# Editing a minibinder against MacB

The target was the macrolide export ATP-binding/permease protein MacB from Methanococcus, possibly a single domain of it: MILIETKNVIKTYGVGEAKSNVLKGVNLKIEEGEFVMIMGPSGCGKSTLMNVLGLLDVPSKGDVYIKGKKTTKMNENERAVFRRKISGFIFQQFHLIGTLTALGNVELPMTLDGKEETFRQKRAKELLNIVGLSERENYKPSQLSGGQQQRVAIARSLSNNPKLLFADEPTGNLDSKSGKQVMEILENLHHEGMTIVMVTHDNYMIKYATKVIRMKDGEILEIDKVKDGEVVETEVVKKEA

The starting binder was a 70-residue miniprotein: MDLDFLAKMNREELVKFLKEIKQEVKDNAKENGQDVEKSVRQLFALFEDEFSGLLTRFGKKEVLEEVKKQ

The two are predicted to dock like this:
């Protein structure tokens, strides 16, 4: 079942001579239950594409469909409601609120949604357990390692029970051991049915993927199907000159 | 800080709070050699998601533009 589809997505920033075409007509499909890696060199448009797919940004032209619904017709409030219900986000920077404990950070989205204290505390404790931090729920971010902070951020991204996770270089600030712990959590979520879209430059991450989208200069060049860490099929979308 | 306080912030308190977070993110990105502009852009994405209710109540565009002027 197709979860996300783009049709000729173009994204530009700036005006006049400062105008920059960051996405140059992107067509892609992401199916439920996939683990998709968007890869390419710095500045190729990978984070911009993820933001458009995740409804954090609106394309300049073209259309984005999620669960068959054309999202480019939505106003800002409709997009925010839809985004909040369907997706969670994990970024390279942890973006934890330093004055809140780990538990408080995980509770925050539910608190702002008006959920009752008993419900949100129970949910937040469950999520911290999933990421292996039950014993650290009362720690503030300054008392946590970078890897532990990212695991709190993952738990927070799950608070509203999303079907789709977006991750932008989620291990980029972590040493290899901590990065493996984060990726194992994401892998387990994927095996339980989560659809994951990840931006990364690290070829090692392909071992976790089911699909790799390779970009250059705002365009998709290739789409690889991956099984058991191996590329088993490649669709060439655009040949390099 | 109490989670119930965060949920009940008025517009001025929200702007101040978001500006403080923005400054912490900028400082952290600089300290760790990370792309400051990218980090701030990601932060505003989270603001739109996690503070959606408060932002809608006070005018999301106006509040976020004011936070950007820091």
């Amino acid at each position: 079942m197709i979860l996300i589809e783009t049709k000729n997505v173009i994204k530009t920033y700036g005006v006049g001579e400062a105008k920059s075409n960051v996405l140059k007509g992107v067509n892609l499909k992401i199916e439920e239950g996939e683990f998709v890696m968007i890869m390419g060199p710095s500045g190729c448009g990978k984070s911009t594409l993820m933001n458009v797919l995740g409804l954090l940004d609106v394309p300049s032209k073209g259309d984005v469909y999620i669960k068959g619904k054309k999202t480019t017709k939505m106003n800002e409030n409709e997009r925010a409601v839809f985004r909040r219900k369907i997706s969670g986000f994990i970024f390279q920077q942890f973006h934890l609120i330093g004055t809140l404990t780990a538990l408080g950070n995980v509770e925050l989205p539910m608190t702002l949604d008006g959920k009752e204290e008993t419900f949100r505390q129970k949910r937040a404790k469950e999520l911290l357990n999933i990421v292996g931090l039950s014993e650290r729920e009362n720690y503030k971010p300054s008392q946590l390692s970078g890897g532990q902070q990212q695991r709190v951020a993952i738990a927070r991204s799950l608070s509203n029970n999303p079907k789709l996770l977006f991750a932008d270089e989620p291990t980029g600030n972590l040493d290899s051991k901590s990065g493996k712990q984060v990726m194992e959590i994401l892998e387990n979520l994927h095996h339980e049915g989560m659809t994951i879209v990840m931006v990364t430059h690290d070829n090692y991450m392909i071992k976790y993927a089911t699909k790799v989208i390779r970009m250059k200069d705002g365009e998709i060049l290739e789409i690889d199907k991956v099984k058991d860490g191996e590329v088993v099929e490649t669709e060439v979308v655009k040949k390099e000159a | 800080m109490d989670l119930d306080f965060l949920a009940k912030m008025n517009r001025e308190e929200l702007v101040k709070f978001l500006k403080e977070i923005k400054q912490e993110v900028k400082d952290n990105a600089k300290e760790n050699g990370q792309d400051v502009e990218k980090s701030v852009r990601q932060l505003f994405a989270l603001f739109e998601d996690e503070f959606s209710g408060l932002l809608t109540r006070f005018g999301k565009k106006e509040v976020l533009e004011e936070v950007k002027k820091q």

The site ran from a target helix bearing Leu108 and Leu112, across a loop containing Gln93, His95, Ile97 and Leu100, to the strand residues Phe91 and Asp168. The target's Arg83, Arg84 and Arg156 offered positive charge. The binder made most of its contacts through helix 3, with others from helices 1, 2 and 4.

All structures here were computed, and the verdicts on binding came from scoring those models, with nothing measured. Each design was built on and compared with the reference, the best design up to that point.

## A7H

Binder Ala7, in helix 1, only grazed the target's Thr111 and Leu112. The predictions marked A7H as a likely setback. The variant could not be placed reliably on the target, so its contacts were unknown. An imidazole ring may have needed more room than the methyl group it replaced.

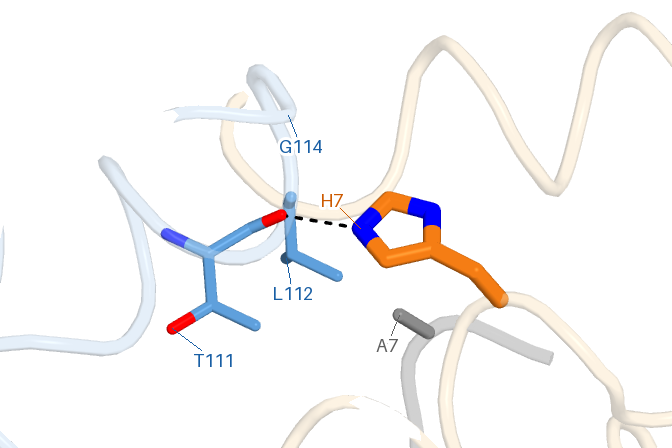
A7H near Thr111 and Leu112, with the old side chain in gray, the new one in orange and target residues in blue. In every panel, a dashed line is a polar contact in that particular model; only those that persist from model to model count as bonds in the text.

## L3F

Binder Leu3, also in helix 1, lay against the target's Leu100, Glu107, Leu108 and Thr111. When binding was modelled for L3F, the result was a loss relative to the reference. No trustworthy arrangement of the complex emerged. Phenylalanine kept the position hydrophobic, so its larger, rigid ring was the more plausible problem.

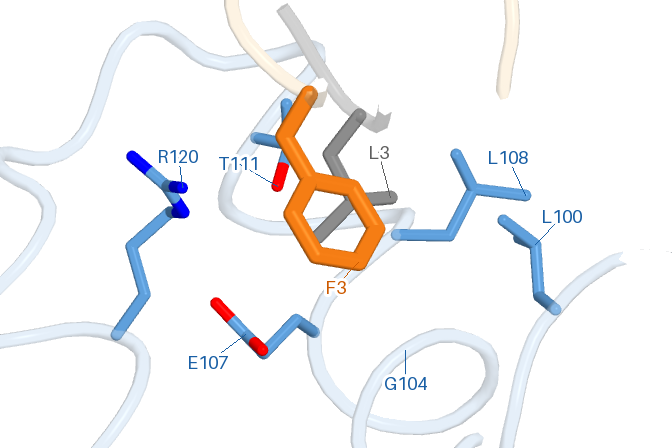
L3F among the target's Leu100, Glu107, Leu108 and Thr111.

## S39T

Binder Ser39, in helix 3, touched the target's Gln93 and hydrogen-bonded to it. With S39T, predicted binding appeared diminished. The binder's placement became uncertain. Threonine retains the hydroxyl but branches next to the backbone, which could have crowded the target loop or strained the binder helix.

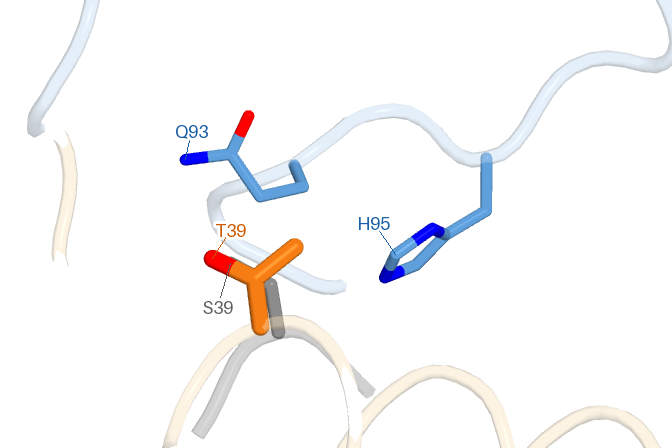
S39T beside the target's Gln93 and His95.

## F51R + K60Y

Binder Phe51, in helix 3, rested on the target's Leu112, while Lys60 in helix 4 formed a salt bridge with the target's Glu76. Together, F51R + K60Y pushed predicted binding downward. The model gave no dependable complex. One edit put charge at a hydrophobic contact and the other removed charge from an ion pair, so either could have been responsible.

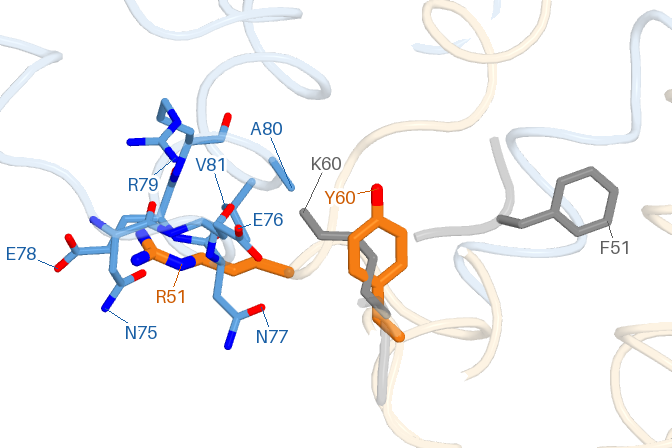
F51R + K60Y laid onto the earlier design's pose, with target residues including Glu76, Asn77 and Ala80.

## E50D

Binder Glu50, in helix 3, lay against the target's Pro109 and Arg156 and formed a salt bridge with the arginine. E50D was predicted to be a wash. The shorter Asp50 kept the bridge but no longer rested on Pro109, while binder Leu3 reached the target's Gly104 and Phe51 reached Ile97. These small shifts may have balanced out. The starting design remained the reference.

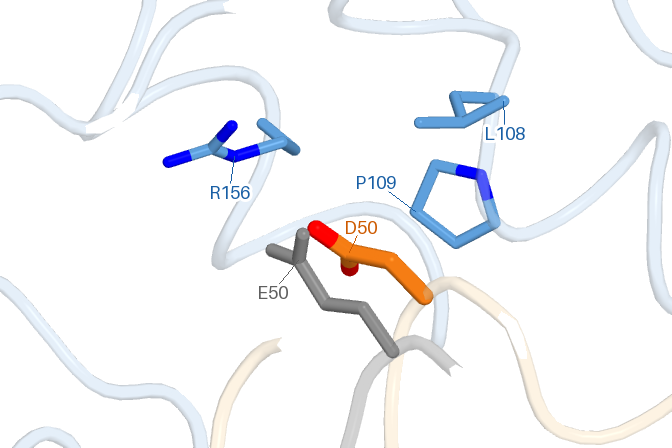
E50D with the target's Leu108, Pro109 and Arg156.

## Q42N + E50Q

Binder Gln42, in helix 3, touched the target's Phe91 and hydrogen-bonded to Asp168, and Glu50 paired with Arg156. Modelled binding for Q42N + E50Q came out level with the reference. Asn42 kept the Phe91 contact without the hydrogen bond, and Gln50 leaned on Arg156 without a salt bridge. Neither polar link seemed essential, although one edit could have masked the other. The pair was not kept.

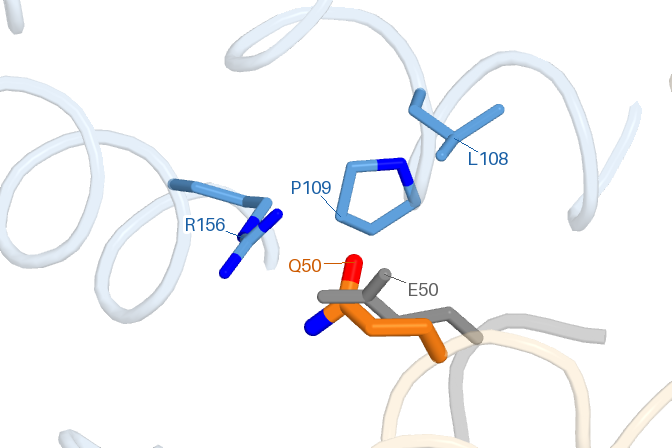
E50Q next to the target's Leu108, Pro109 and Arg156.

## L6R

Binder Leu6, in helix 1, made a hydrophobic contact with the target's Leu100. In the presence of L6R, computed binding appeared weaker. The model could not settle on a position for the binder. A charged guanidinium group is costly to withdraw from water, and a leucine neighbour would probably have offered nothing in return.

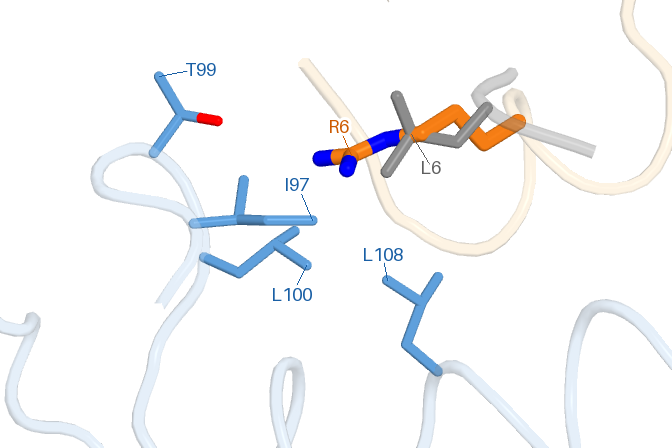
L6R facing the target's Ile97, Leu100 and Leu108.

## Q42L

Binder Gln42 still sat between the target's Phe91 and Asp168. Q42L moved predicted binding down. There was no reliable complex to inspect. Asparagine had been tolerated here, alongside E50Q, without bonding to Asp168, so losing that bond was an incomplete explanation. Leucine may simply have suited these partly polar surroundings poorly.

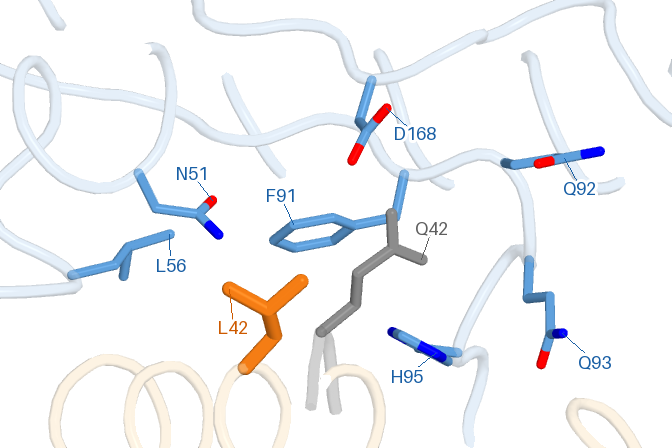
Q42L near the target's Phe91, Gln93, His95 and Asp168.

## A45W

Binder Ala45, in helix 3, touched the target's Leu56. A45W was likely an improvement, according to the prediction. Trp45 spread over Asn51 and Leu56 and hydrogen-bonded to the Leu56 backbone. Binder Lys38 also gained a hydrogen bond to the target's Ser47, though Ser52 lost one to Arg84. The indole probably covered surface that alanine could not reach, with its ring NH supplying a polar anchor. This design became the reference.

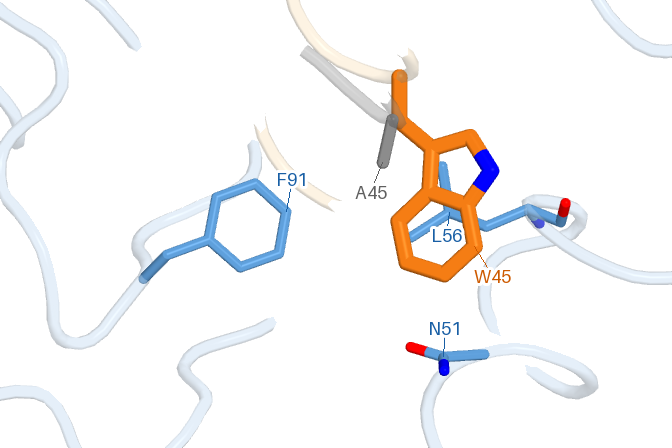
A45W with the target's Asn51, Leu56 and Phe91.

## W45E

Binder Trp45 now covered the target's Asn51 and Leu56 and bonded to the latter's backbone. For W45E, the computed result was a large loss against the reference. Glu45 still touched Leu56 and hydrogen-bonded to Asn51, but more distant contacts disappeared, including binder Leu3 with the target's Leu108 and Gln34 with Asn173. A hydrogen bond apparently could not replace a broad aromatic surface, and Trp45 stayed.

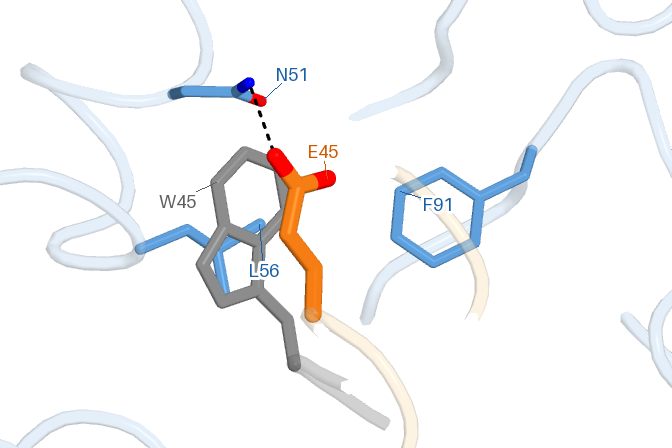
W45E against the target's Asn51, Leu56 and Phe91.

## E50I

Binder Glu50 still contacted the target's Pro109 and held its salt bridge to Arg156. With E50I, modelled binding appeared enhanced. Ile50 nestled against Leu108 and Arg156, binder Leu6 also reached Leu108, and Asp49 switched its salt bridge from the target's Arg83 to Arg84. Since designs with aspartate or glutamine here had changed little, hydrophobic contact seemed to matter more than charge. E50I joined A45W in the reference.

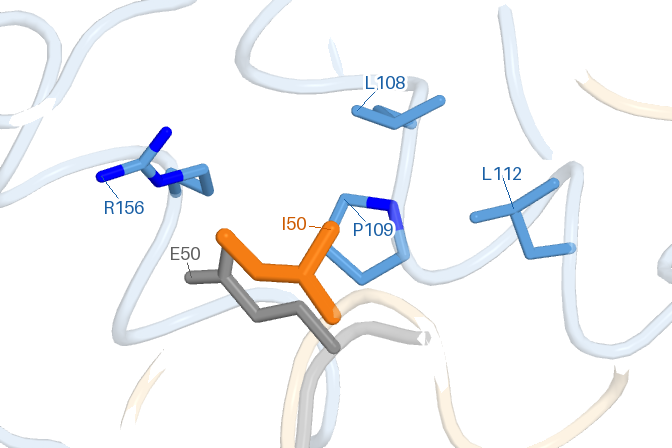
E50I among the target's Leu108, Pro109, Leu112 and Arg156.

## K38L

Binder Lys38, in helix 3, hydrogen-bonded to the target's Ser47 and formed a salt bridge with Asp168. K38L drove predicted binding downward. Leu38 made no lasting contact with the target. A hydrocarbon side chain could reproduce neither interaction and was probably ill suited to this polar spot.

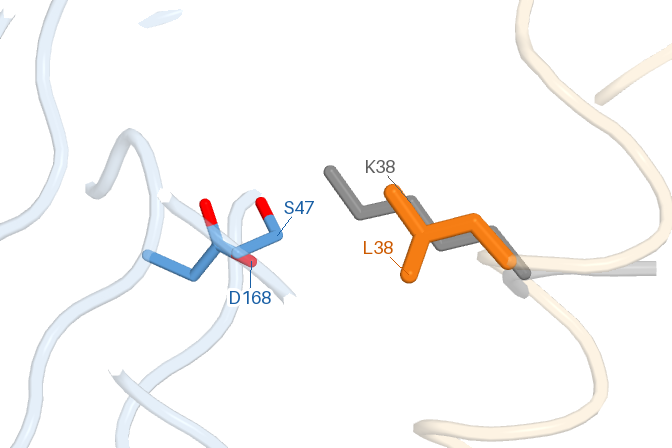
K38L near the target's Ser47 and Asp168.

## K38S

The reference retained binder Lys38 and its links to the target's Ser47 and Asp168. In the predictions, K38S was likely a wash. Ser38 also lacked a persistent contact, and binder Gln42 moved its hydrogen bond from Asp168 to the Gln93 backbone. The lysine's bonds thus looked dispensable, and leucine's penalty may have come from its hydrophobic bulk, though the contacts did not settle this. Lys38 was kept.

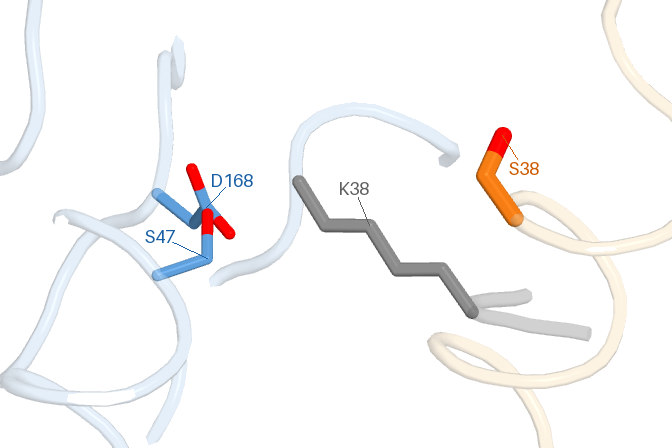
K38S near the target's Ser47 and Asp168.

## L6I + Q42E

Binder Leu6 touched the target's Leu100 and Leu108, while Gln42 touched Phe91 and hydrogen-bonded to Asp168. Modelling L6I + Q42E gave a gain over the reference. Ile6 kept the same partners. Glu42 stayed on Phe91 and hydrogen-bonded to His95, despite lying near the like-charged Asp168. Binder Ile21 and Phe51 also picked up contact with the target's Ile97. The histidine bond or the added packing may have helped, but neither edit was tested alone. Both were carried forward.

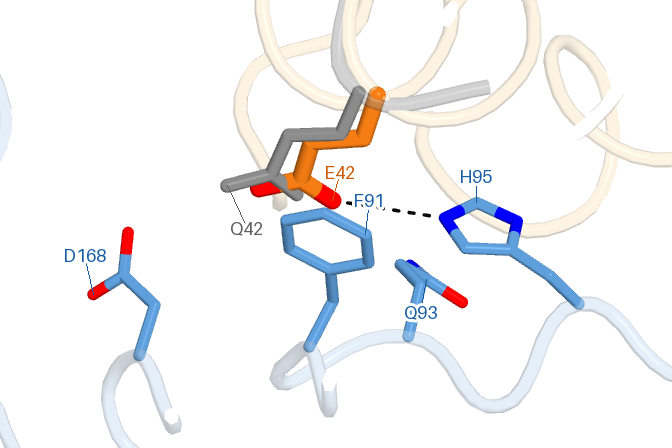
Q42E with the target's Phe91, His95 and Asp168.

## L3Y

Binder Leu3 by now lay against the target's Leu100, Gly104, Glu107 and Leu108. In the presence of L3Y, predicted binding appeared sharply diminished. Tyr3 kept only Gly104, and farther away binder Val25 and Leu43 lost contact with the target's His95. Taken with L3F, this suggested that an aromatic ring fitted poorly here and could unsettle the wider interface.

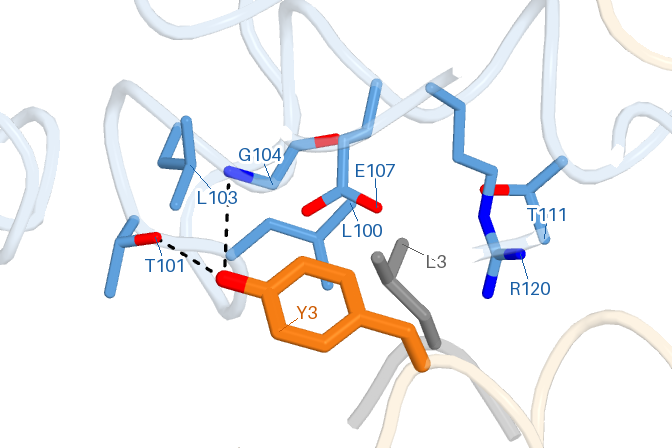
L3Y beside the target's Leu100, Gly104, Glu107 and Thr111.

## S39T + L43R + S52L

In binder helix 3, Ser39 now only brushed the target's Gln93 and His95, Leu43 rested on His95, and Ser52 touched Arg84. S39T + L43R + S52L pushed computed binding far downward. Thr39 made no stable contact, Arg43 lay against Phe91 and His95, and Leu52 reached Ala80, Val81 and Arg84. The binder's Lys38 lost its bridge to Asp168, and Glu42 left Phe91. The earlier S39T result made that edit a suspect, as was the new charge at position 43, but the blame could not be divided.

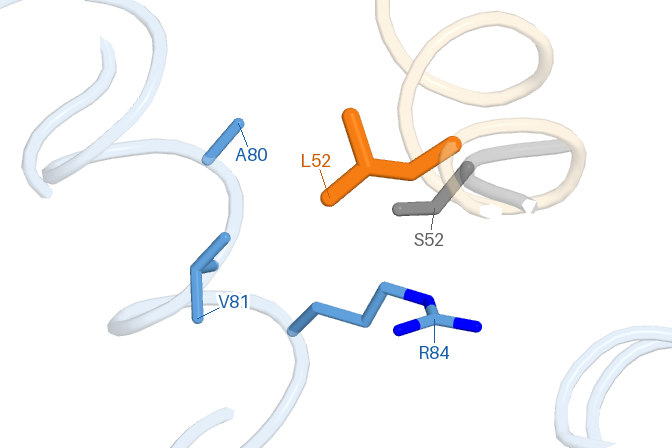
S52L with the target's Ala80, Val81 and Arg84.

## L3P + I21Q + S52L

Binder Leu3 contacted the target's Leu100, Gly104, Glu107 and Leu108, Ile21 in helix 2 touched Ile97, and Ser52 touched Arg84. L3P + I21Q + S52L was predicted to be an improvement. Pro3 sat against Gly104, Glu107, Leu108 and Thr111, Gln21 only skimmed Ile97, and Leu52 lay on Val81 and Arg84. Binder Met1 reached the target's Thr99, and Asp4 regained its bridge to Arg120 while approaching the like-charged Glu117.

Proline is compact and well tolerated at the start of a helix, and leucine offered hydrophobic surface to Val81, so either may have helped. No edit was isolated, and S52L had now appeared in designs with opposite outcomes. All three were kept.

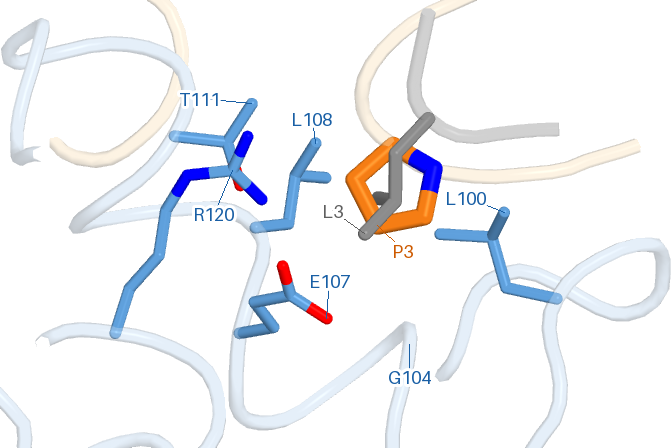
L3P among the target's Gly104, Glu107, Leu108 and Thr111.

## The resulting design

The best design carried L3P + L6I + I21Q + Q42E + A45W + E50I + S52L. Its modelled interface was confident, and its predicted binding was far better than that of the starting design.

Its sequence was: MDPDFIAKMNREELVKFLKEQKQEVKDNAKENGQDVEKSVRELFWLFEDIFLGLLTRFGKKEVLEEVKKQ

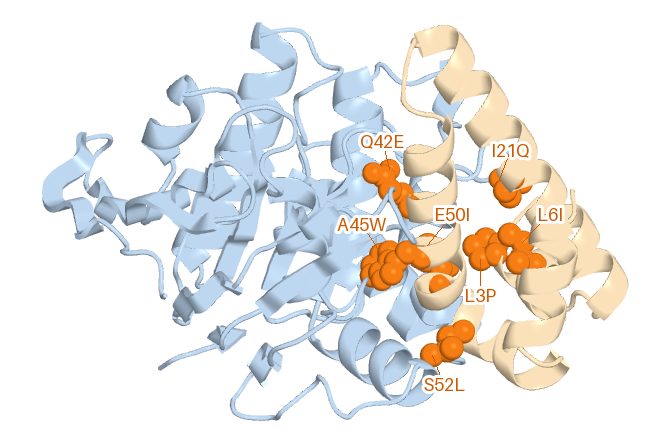
The final complex, with the target in pale blue, the binder in pale orange and the side chains that differ from the start as orange spheres.

## What the predictions favored

The clearest preferences lay in binder helix 3, where single edits improved predicted binding. Position 45 favored a large aromatic side chain over the target's Leu56 and Phe91. Position 50 favored a branched hydrophobic one against Leu108, Pro109 and Arg156, even at the cost of a salt bridge. Around them, binder Leu46 covered Phe91 and His95, Phe51 covered Ile97, Leu108 and Leu112, and Leu52 covered Val81, although their individual contributions were not established.

In binder helix 1, the models favored modest nonpolar side chains along the target surface from Leu100 to Thr111: proline or leucine at position 3, isoleucine or leucine at 6, and alanine at 7. In the polar region near the target's Gln93, His95 and Asp168, they favored lysine or serine at binder position 38, serine at 39, and a polar residue such as glutamate at 42. Binder Asp4, Glu48 and Asp49 paired with the target's Arg120, Arg83 and Arg84, respectively, but were never edited.

The predictions argued against aromatic rings at binder positions 3 and 7, arginine at 6, threonine at 39, leucine at 38 or 42, and glutamate at 45. Overall, they favored hydrophobic side chains sized to the available target surface, with polar ones kept around Asp168.